User: The target is a copper-binding protein from unclassified Limnohabitans, possibly a single domain of it: MVKFLKPMLSVLVLCGGLSCGMTGMAQTAPQTPQTRSSAAAFTEAEVKKVDLSTGKVTLRHGEIKSLDMPPMTMVFTVKDKSLLQGVVAGDQVRFVVVSENGKLVITELVK

The starting binder is this nanobody, numbered sequentially along its chain: EVQLVESGGGLVQAGGSLRLSCVASGITDLLSILAWYRQPPGNERDWVATISGKSKNYADSVKGRFTVSRDNAKNTLYLQMNSLEPEDTATYYCWDYLNRIWGQGTLVTVSS

In silico complex, binder last:
Amino acid sequence: MVKFLKPMLSVLVLCGGLSCGMTGMAQTAPQTPQTRSSAAAFTEAEVKKVDLSTGKVTLRHGEIKSLDMPPMTMVFTVKDKSLLQGVVAGDQVRFVVVSENGKLVITELVK
Amino acid sequence: EVQLVESGGGLVQAGGSLRLSCVASGITDLLSILAWYRQPPGNERDWVATISGKSKNYADSVKGRFTVSRDNAKNTLYLQMNSLEPEDTATYYCWDYLNRIWGQGTLVTVSS
Repeated sequence: MVKFLKPMLSVLVLCGGLSCGMTGMAQTAPQTPQTRSSAAAFTEAEVKKVDLSTGKVTLRHGEIKSLDMPPMTMVFTVKDKSLLQGVVAGDQVRFVVVSENGKLVITELVK
Repeated sequence: EVQLVESGGGLVQAGGSLRLSCVASGITDLLSILAWYRQPPGNERDWVATISGKSKNYADSVKGRFTVSRDNAKNTLYLQMNSLEPEDTATYYCWDYLNRIWGQGTLVTVSS
């Protein structure tokens, strides 16, 4: 898997053509290119426990690709307790997690 | 700068036990999410176990035989390996998910 020291590098593009006057498709405004989806790092999970008072949820989650983390059951802290409104044990949910200040925080969670 | 150093590997007969240690240094927060992985000879690195807070998770192939634990006062992650089988032969690595740092590994050889 991964102990290769890749990949940070580098695209060198040299210009090489003098082509003007094309009515090609106009490109949209320059934006950060997002390849691959942005459905966005959602991970599927089953809710095992909800603790609204502390803003924590226990999830049996699938692979979290952004962390290279395999499926397991863990306790997560949500960024905003409102994310847990209406969430109960047994629910199937999708969530986004990020690393903040040395811990994992759920920033999105939907049924 | 975080460093992880594994120890405790060695040669053991099938059915035996070993305890691996992974000492973390340079960490300012002891609550990182830590894992054990292993790389059998000639194969890719495979997940073994993860500890996060009180949550412990294991690969199916080691459930019931291996136990992960942590001593926060010593910044040390442990892997207790019981009922070892030849298929457990591998280099075992400690991994920190949040700092994304590997240790250098410790070799476990299980002879039949």

All structures and outcomes here are model predictions, untested by experiment.

How does L98→Q in the binder's CDR3 stack up against the starting design on binding?

Model: It is predicted to fall far behind. L98 rests against the target's G102, K103 and L104, whereas the glutamine design has no reliable pose. A polar amide probably suits that patch less well than a hydrophobic side chain.

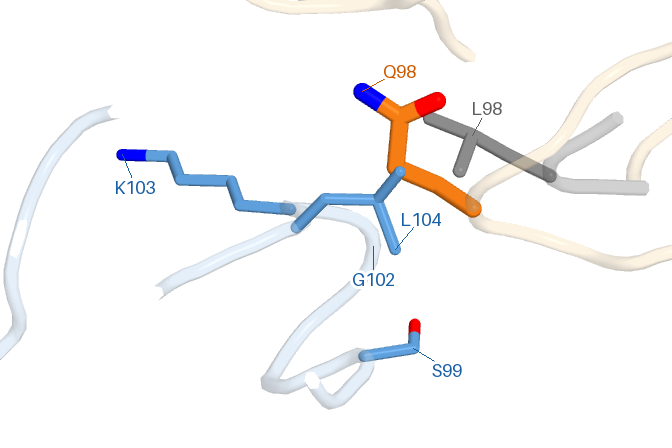
L98→Q near target G102, K103 and L104, with the old side chain gray, the new one orange and target residues blue. Throughout, dashed lines are the polar contacts of just the one model drawn; only those that persist from model to model count as bonds in the text.

User: Does K56→I in CDR2 make a better binder than the starting design?

Model: Yes, it is predicted to bind better. Neither lysine nor isoleucine keeps a steady contact with the target, so the contacts don't explain the gain. K56→I is carried forward in the best design so far.

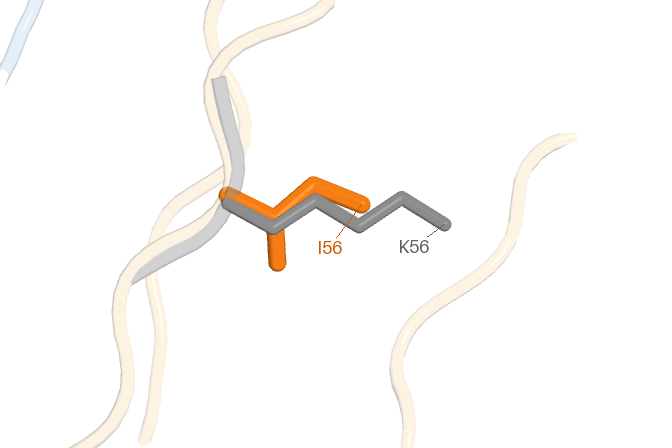
K56→I, with no target residue near enough to draw.

User: Is adding N57→D in CDR2 going to weaken binding?

Model: Yes, the expected binding is much worse. The binder's N57 lies against target M72 and T73 and hydrogen-bonds to the T73 backbone. With aspartate, the binder cannot be placed with confidence. The shape is similar, so the new charge or the lost hydrogen-bond donor may be the trouble in this setting.

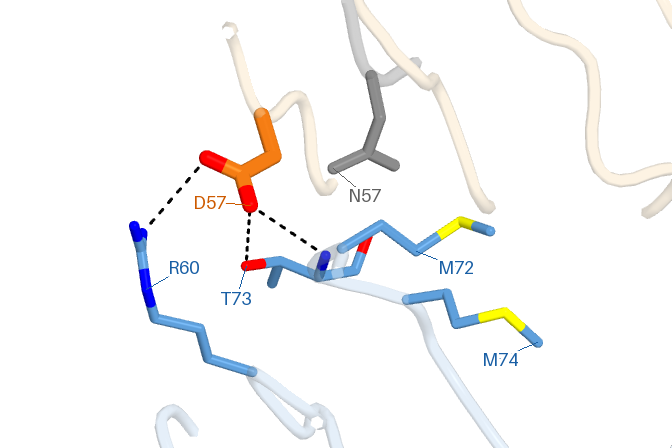
N57→D beside target R60, M72, T73 and M74.

User: Where does I33→K in CDR1 stand against the best design so far?

Model: Far behind it, by prediction. The binder's I33 nestles against target M69 and L104, and no convincing complex emerges with lysine. Burying a charge among such greasy side chains is likely to be costly.

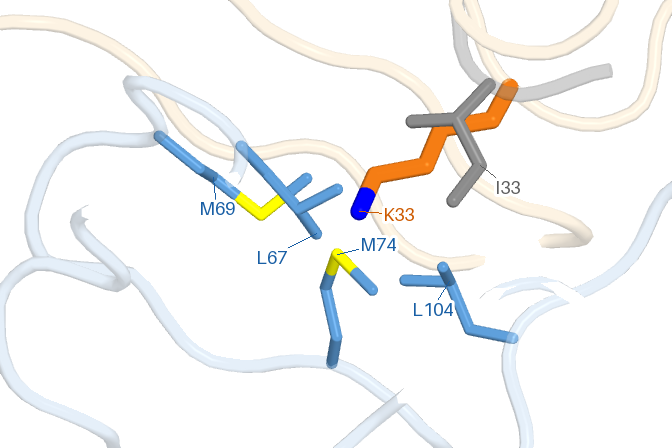
I33→K overlaid on the earlier pose, near target L67, M69, M74 and L104.

User: Is R100→K in CDR3 an improvement?

Model: No, it is predicted to be a poorer binder. The binder's R100 forms a salt bridge with target D68, while lysine instead hydrogen-bonds to the backbone of target S66. The charge is kept, but arginine's broader tip may pair more easily with D68 here.

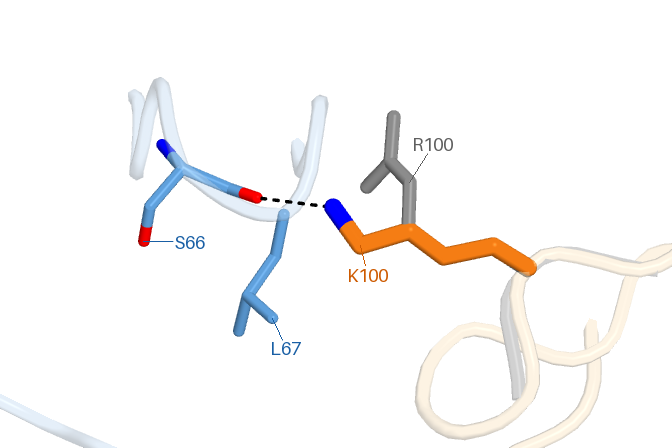
R100→K by target S66 and L67, with the old binder overlaid on the new pose.

User: Will L31→Q in CDR1, together with Y97→T, L98→I and R100→N in CDR3, bind worse?

Model: Yes, far worse in the model, which finds no dependable pose. L31 has no steady contact to lose, but Y97 touches target M69, L98 touches target G102 and L104, and R100 pairs with target D68. Shrinking the ring, reshaping the leucine and removing the charge could each contribute, and their effects cannot be separated.

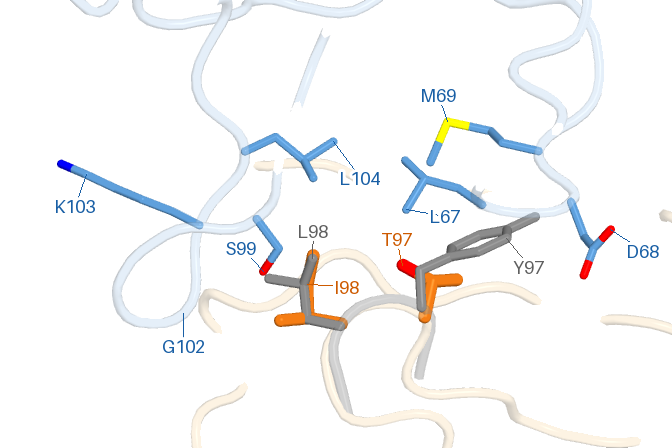
L98→I and Y97→T overlaid on the earlier pose, near target L67 to M69 and G102 to L104.

User: How does N57→H compare with the best design so far?

Model: Its computed binding lags far behind. Asparagine's fit against target M72 and T73, with its backbone hydrogen bond, gives way to an uncertain pose. The bulkier ring may fit poorly against this target strand.

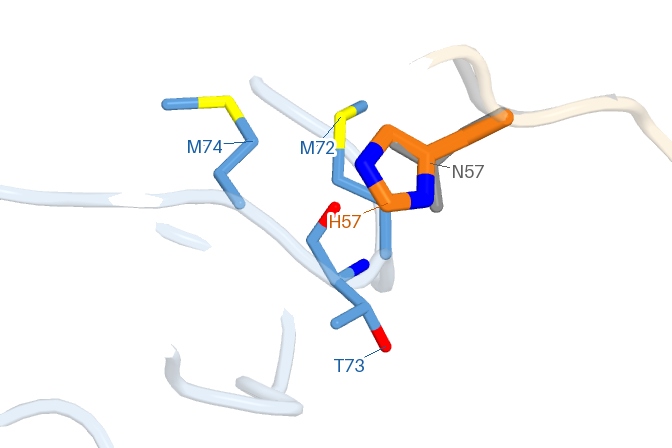
N57→H overlaid on the earlier pose, beside target M72, T73 and M74.

User: Does R100→H give a better binder?

Model: No, a much poorer one is predicted. Arginine reaches target D68, but the histidine design has no well-defined placement. Histidine is shorter and mostly uncharged at neutral pH, so it probably cannot replace that salt bridge.

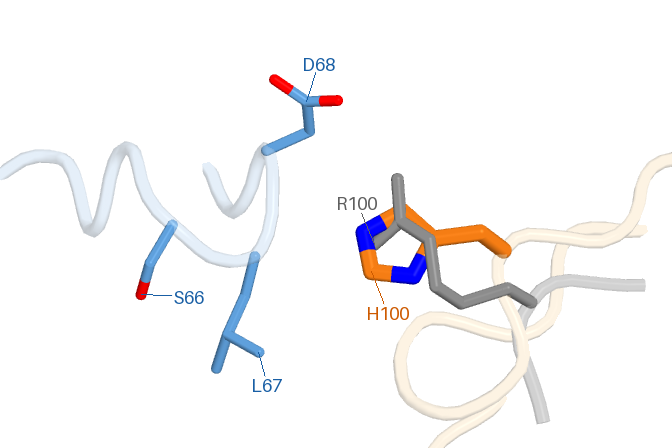
R100→H near target S66, L67 and D68.

User: Are S52→T and N57→Q in CDR2, with L98→F and R100→E in CDR3, going to hurt binding?

Model: Yes, the predicted loss is large. In the best design so far, S52 touches target M74, N57 holds target M72 and T73, L98 meets target G102 and L104, and R100 pairs with target D68. With the substitutions, no trustworthy pose remains. Glutamate could repel D68, though no single change can be blamed.

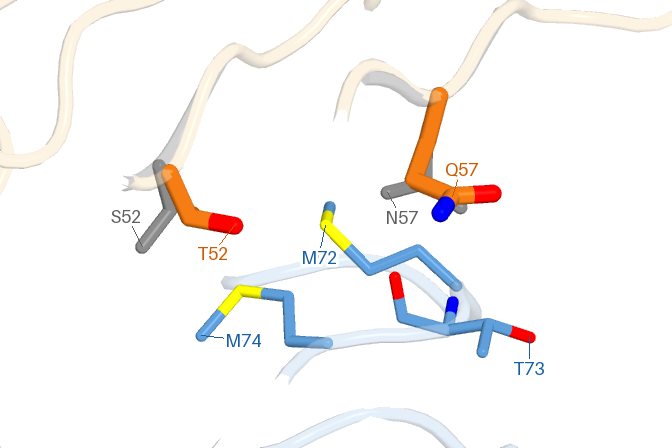
N57→Q and S52→T overlaid on the earlier pose, beside target M72, T73 and M74.

User: How does the combination of L31→N, S52→F, N57→D and R100→K stack up?

Model: It comes out ahead in predicted binding and becomes the best design so far, carrying all four substitutions alongside K56→I.

The pose shifts. The binder's F52 lies on target M72, where serine touched M74. D57 keeps the M72 contact and the T73 backbone hydrogen bond, and adds a hydrogen bond to T73 itself and a salt bridge with target R60. K100 hydrogen-bonds to the target's L67 backbone instead of pairing with D68. Position 31 still makes no steady contact.

Elsewhere, the binder's I33 moves from target M69 and L104 to P70 and M72, and its A35 meets P70 while its W47 leaves that proline. N57→D and R100→K each fare worse alone, so their value seems to depend on the accompanying changes, perhaps through the new pose. No one substitution can take the credit.

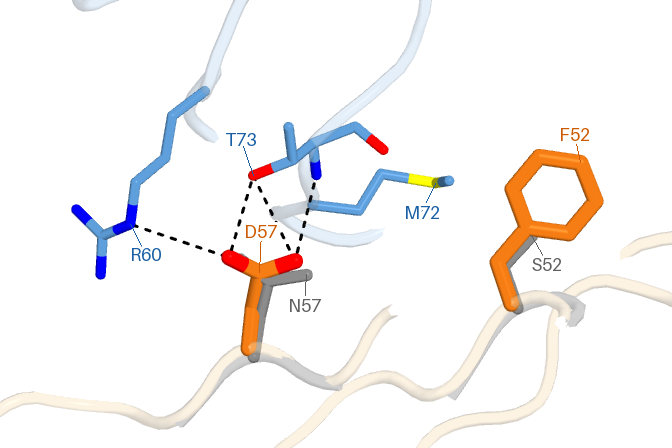
N57→D and S52→F by target R60, M72 and T73, with the old binder overlaid on the new pose.

User: Is Y97→H in CDR3 better than this new best design?

Model: No, they are predicted to be on par, so tyrosine stays. The binder's Y97 now spreads across target L67, D68, M69 and P70. Histidine keeps M69 and hydrogen-bonds to the D68 backbone, which may offset its smaller footprint.

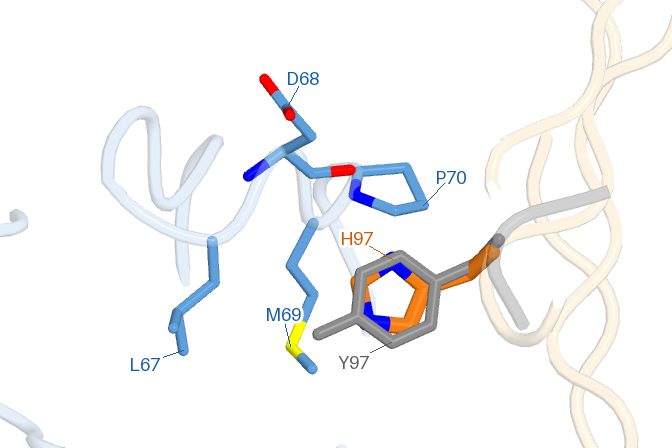
Y97→H beside target L67, D68, M69 and P70.

User: Is I33→L going to bind worse?

Model: Yes, much worse according to the prediction. The binder's I33 fits against target P70 and M72, and leucine leaves the docking unresolved. Both are hydrophobic and equal in size, so isoleucine's branching close to the backbone probably matters.

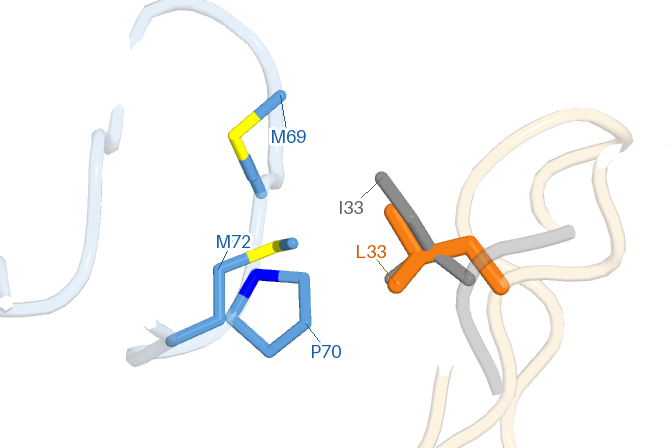
I33→L overlaid on the earlier pose, near target M69, P70 and M72.

User: Where does S55→D in CDR2 land relative to the best design so far?

Model: Behind it in expected binding. Serine only grazes target T73, while aspartate presses against it, so the extra contact does not explain the loss. Possibly the carboxylate sheds water without gaining a charged partner.

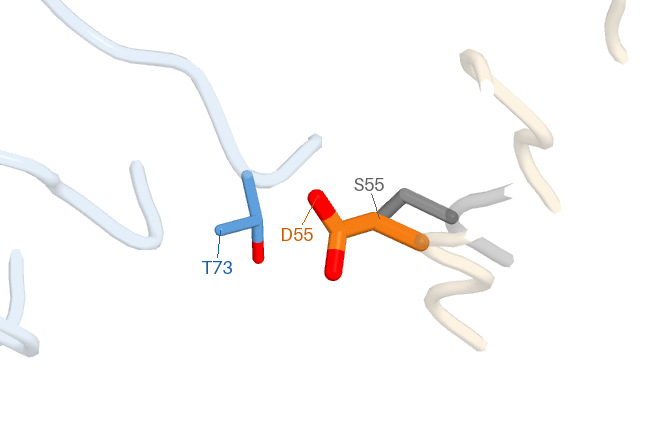
S55→D next to target T73.

User: Do T50→F and D57→W in CDR2, with Y97→L and I101→E in CDR3, improve the binder?

Model: No, predicted binding is far poorer, with no credible pose. The binder's T50 hydrogen-bonds to the target's P71 backbone and touches M72, D57 engages target R60, M72 and T73, and Y97 covers target L67 to P70. I101 has no steady contact. Large rings at 50 and 57 could break those polar links and crowd the interface, but this design isolates neither.

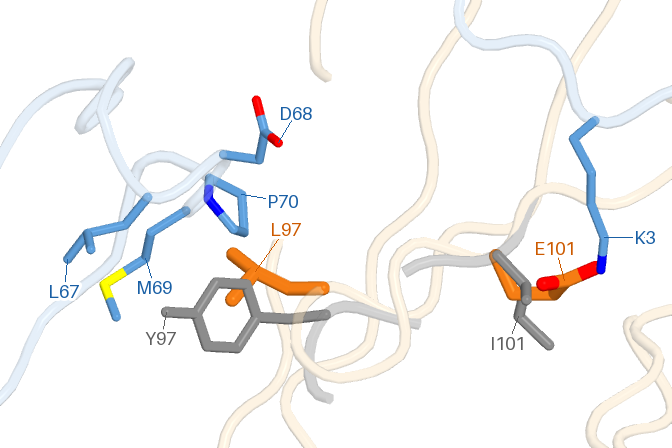
Y97→L and I101→E overlaid on the earlier pose, with target K3 and L67 to P70.

User: Will K100→L weaken binding?

Model: Yes, the model predicts a steep drop and cannot settle on a pose. The binder's K100 hydrogen-bonds to the target's L67 backbone, which a leucine side chain cannot do. As with histidine, this suggests the position needs a long, positively charged side chain.

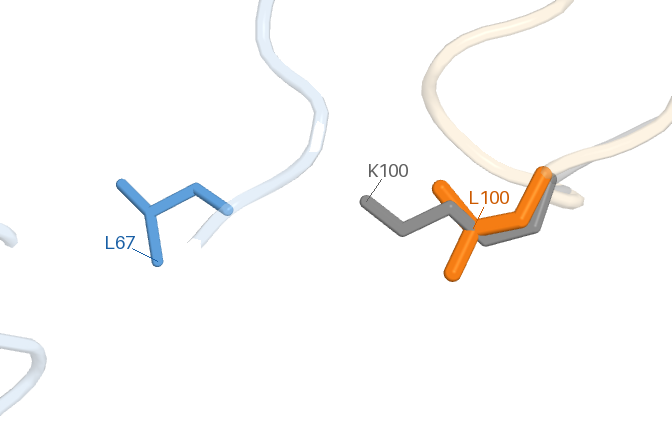
K100→L overlaid on the earlier pose, next to target L67.

User: How does Y97→L on its own compare?

Model: It is predicted to trail the best design so far. Of the target stretch from L67 to P70 that tyrosine covers, leucine retains only M69. The pose shifts and the binder's K100 gains a salt bridge with target D68, apparently too little to compensate. Unlike histidine, leucine has no side-chain hydrogen bond to offer in exchange.

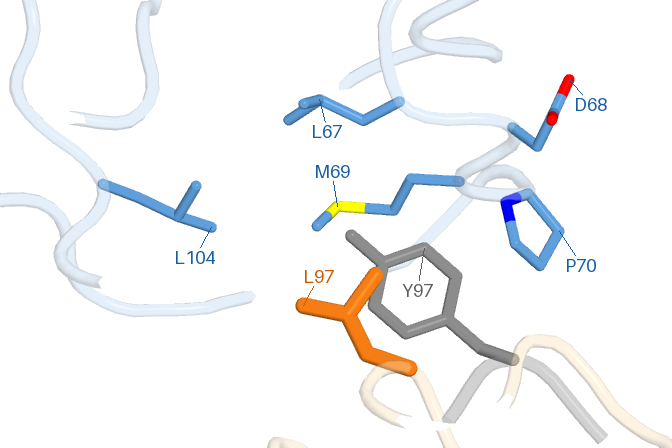
Y97→L near target L67 to P70 and L104.

User: Does Y97→R make a better binder?

Model: No, the two are about level in predicted binding, so tyrosine is kept. Arginine gives up tyrosine's contact with target P70, but lies along D68 and M69 and hydrogen-bonds to the L67 and D68 backbone. The binder's T50 also meets P70, and its K100 pairs with D68. Polar contacts again seem to make up for lost ring contact.

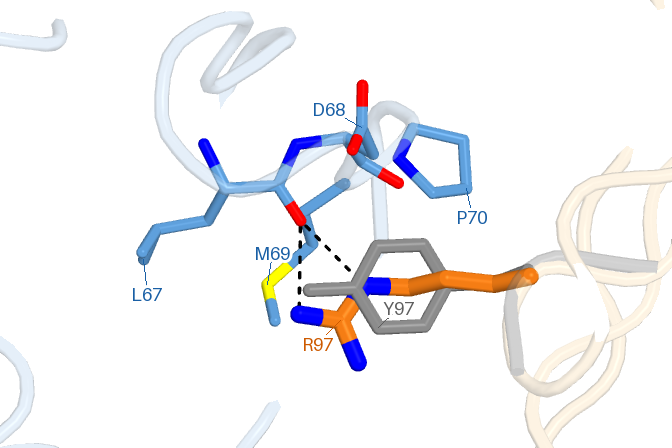
Y97→R beside target L67 to P70, with the old binder overlaid on the new pose.

User: Which design is best overall, and what does this target want from a binder?

Model: The best carries L31→N, S52→F, K56→I, N57→D and R100→K: EVQLVESGGGLVQAGGSLRLSCVASGITDLNSILAWYRQPPGNERDWVATIFGKSIDYADSVKGRFTVSRDNAKNTLYLQMNSLEPEDTATYYCWDYLNKIWGQGTLVTVSS

It is predicted to bind better than the starting design, with moderate confidence in the interface.

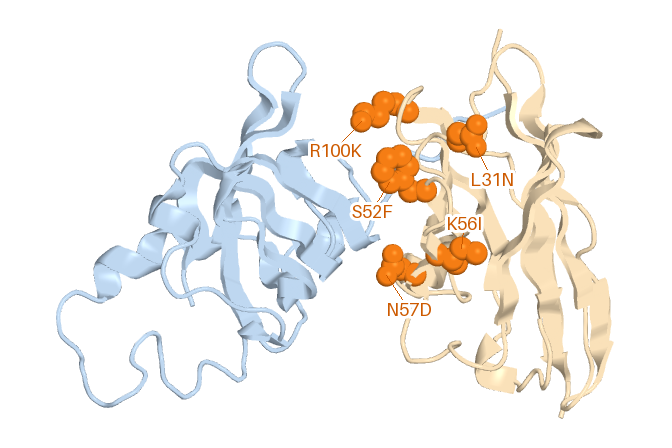
The final complex, with the target pale blue, the binder pale orange and side chains that differ from the start as orange spheres.

The predictions favor a close, mostly hydrophobic fit around target P70, P71 and M72. The binder's I33 and A35 meet P70, its framework W47 meets P71, and its I33, T50 and F52 gather on M72, with T50 also hydrogen-bonding to the P71 backbone.

Polar contacts flank this core. On one side, the binder's D57 engages target R60 and T73, though aspartate is favored only with its accompanying substitutions. The binder's framework K63 also sits near R60, a possible repulsion that no design probes. On the other side, the target loop around L67 to M69 favors a broad tyrosine or a hydrogen-bonding histidine or arginine at binder position 97, and a long, positive side chain at 100.

The predictions argue against lysine or even leucine at binder position 33, aspartate at 55, leucine at 97, and histidine or leucine at 100. In the earlier pose, they also disfavor histidine at 57 and glutamine at 98.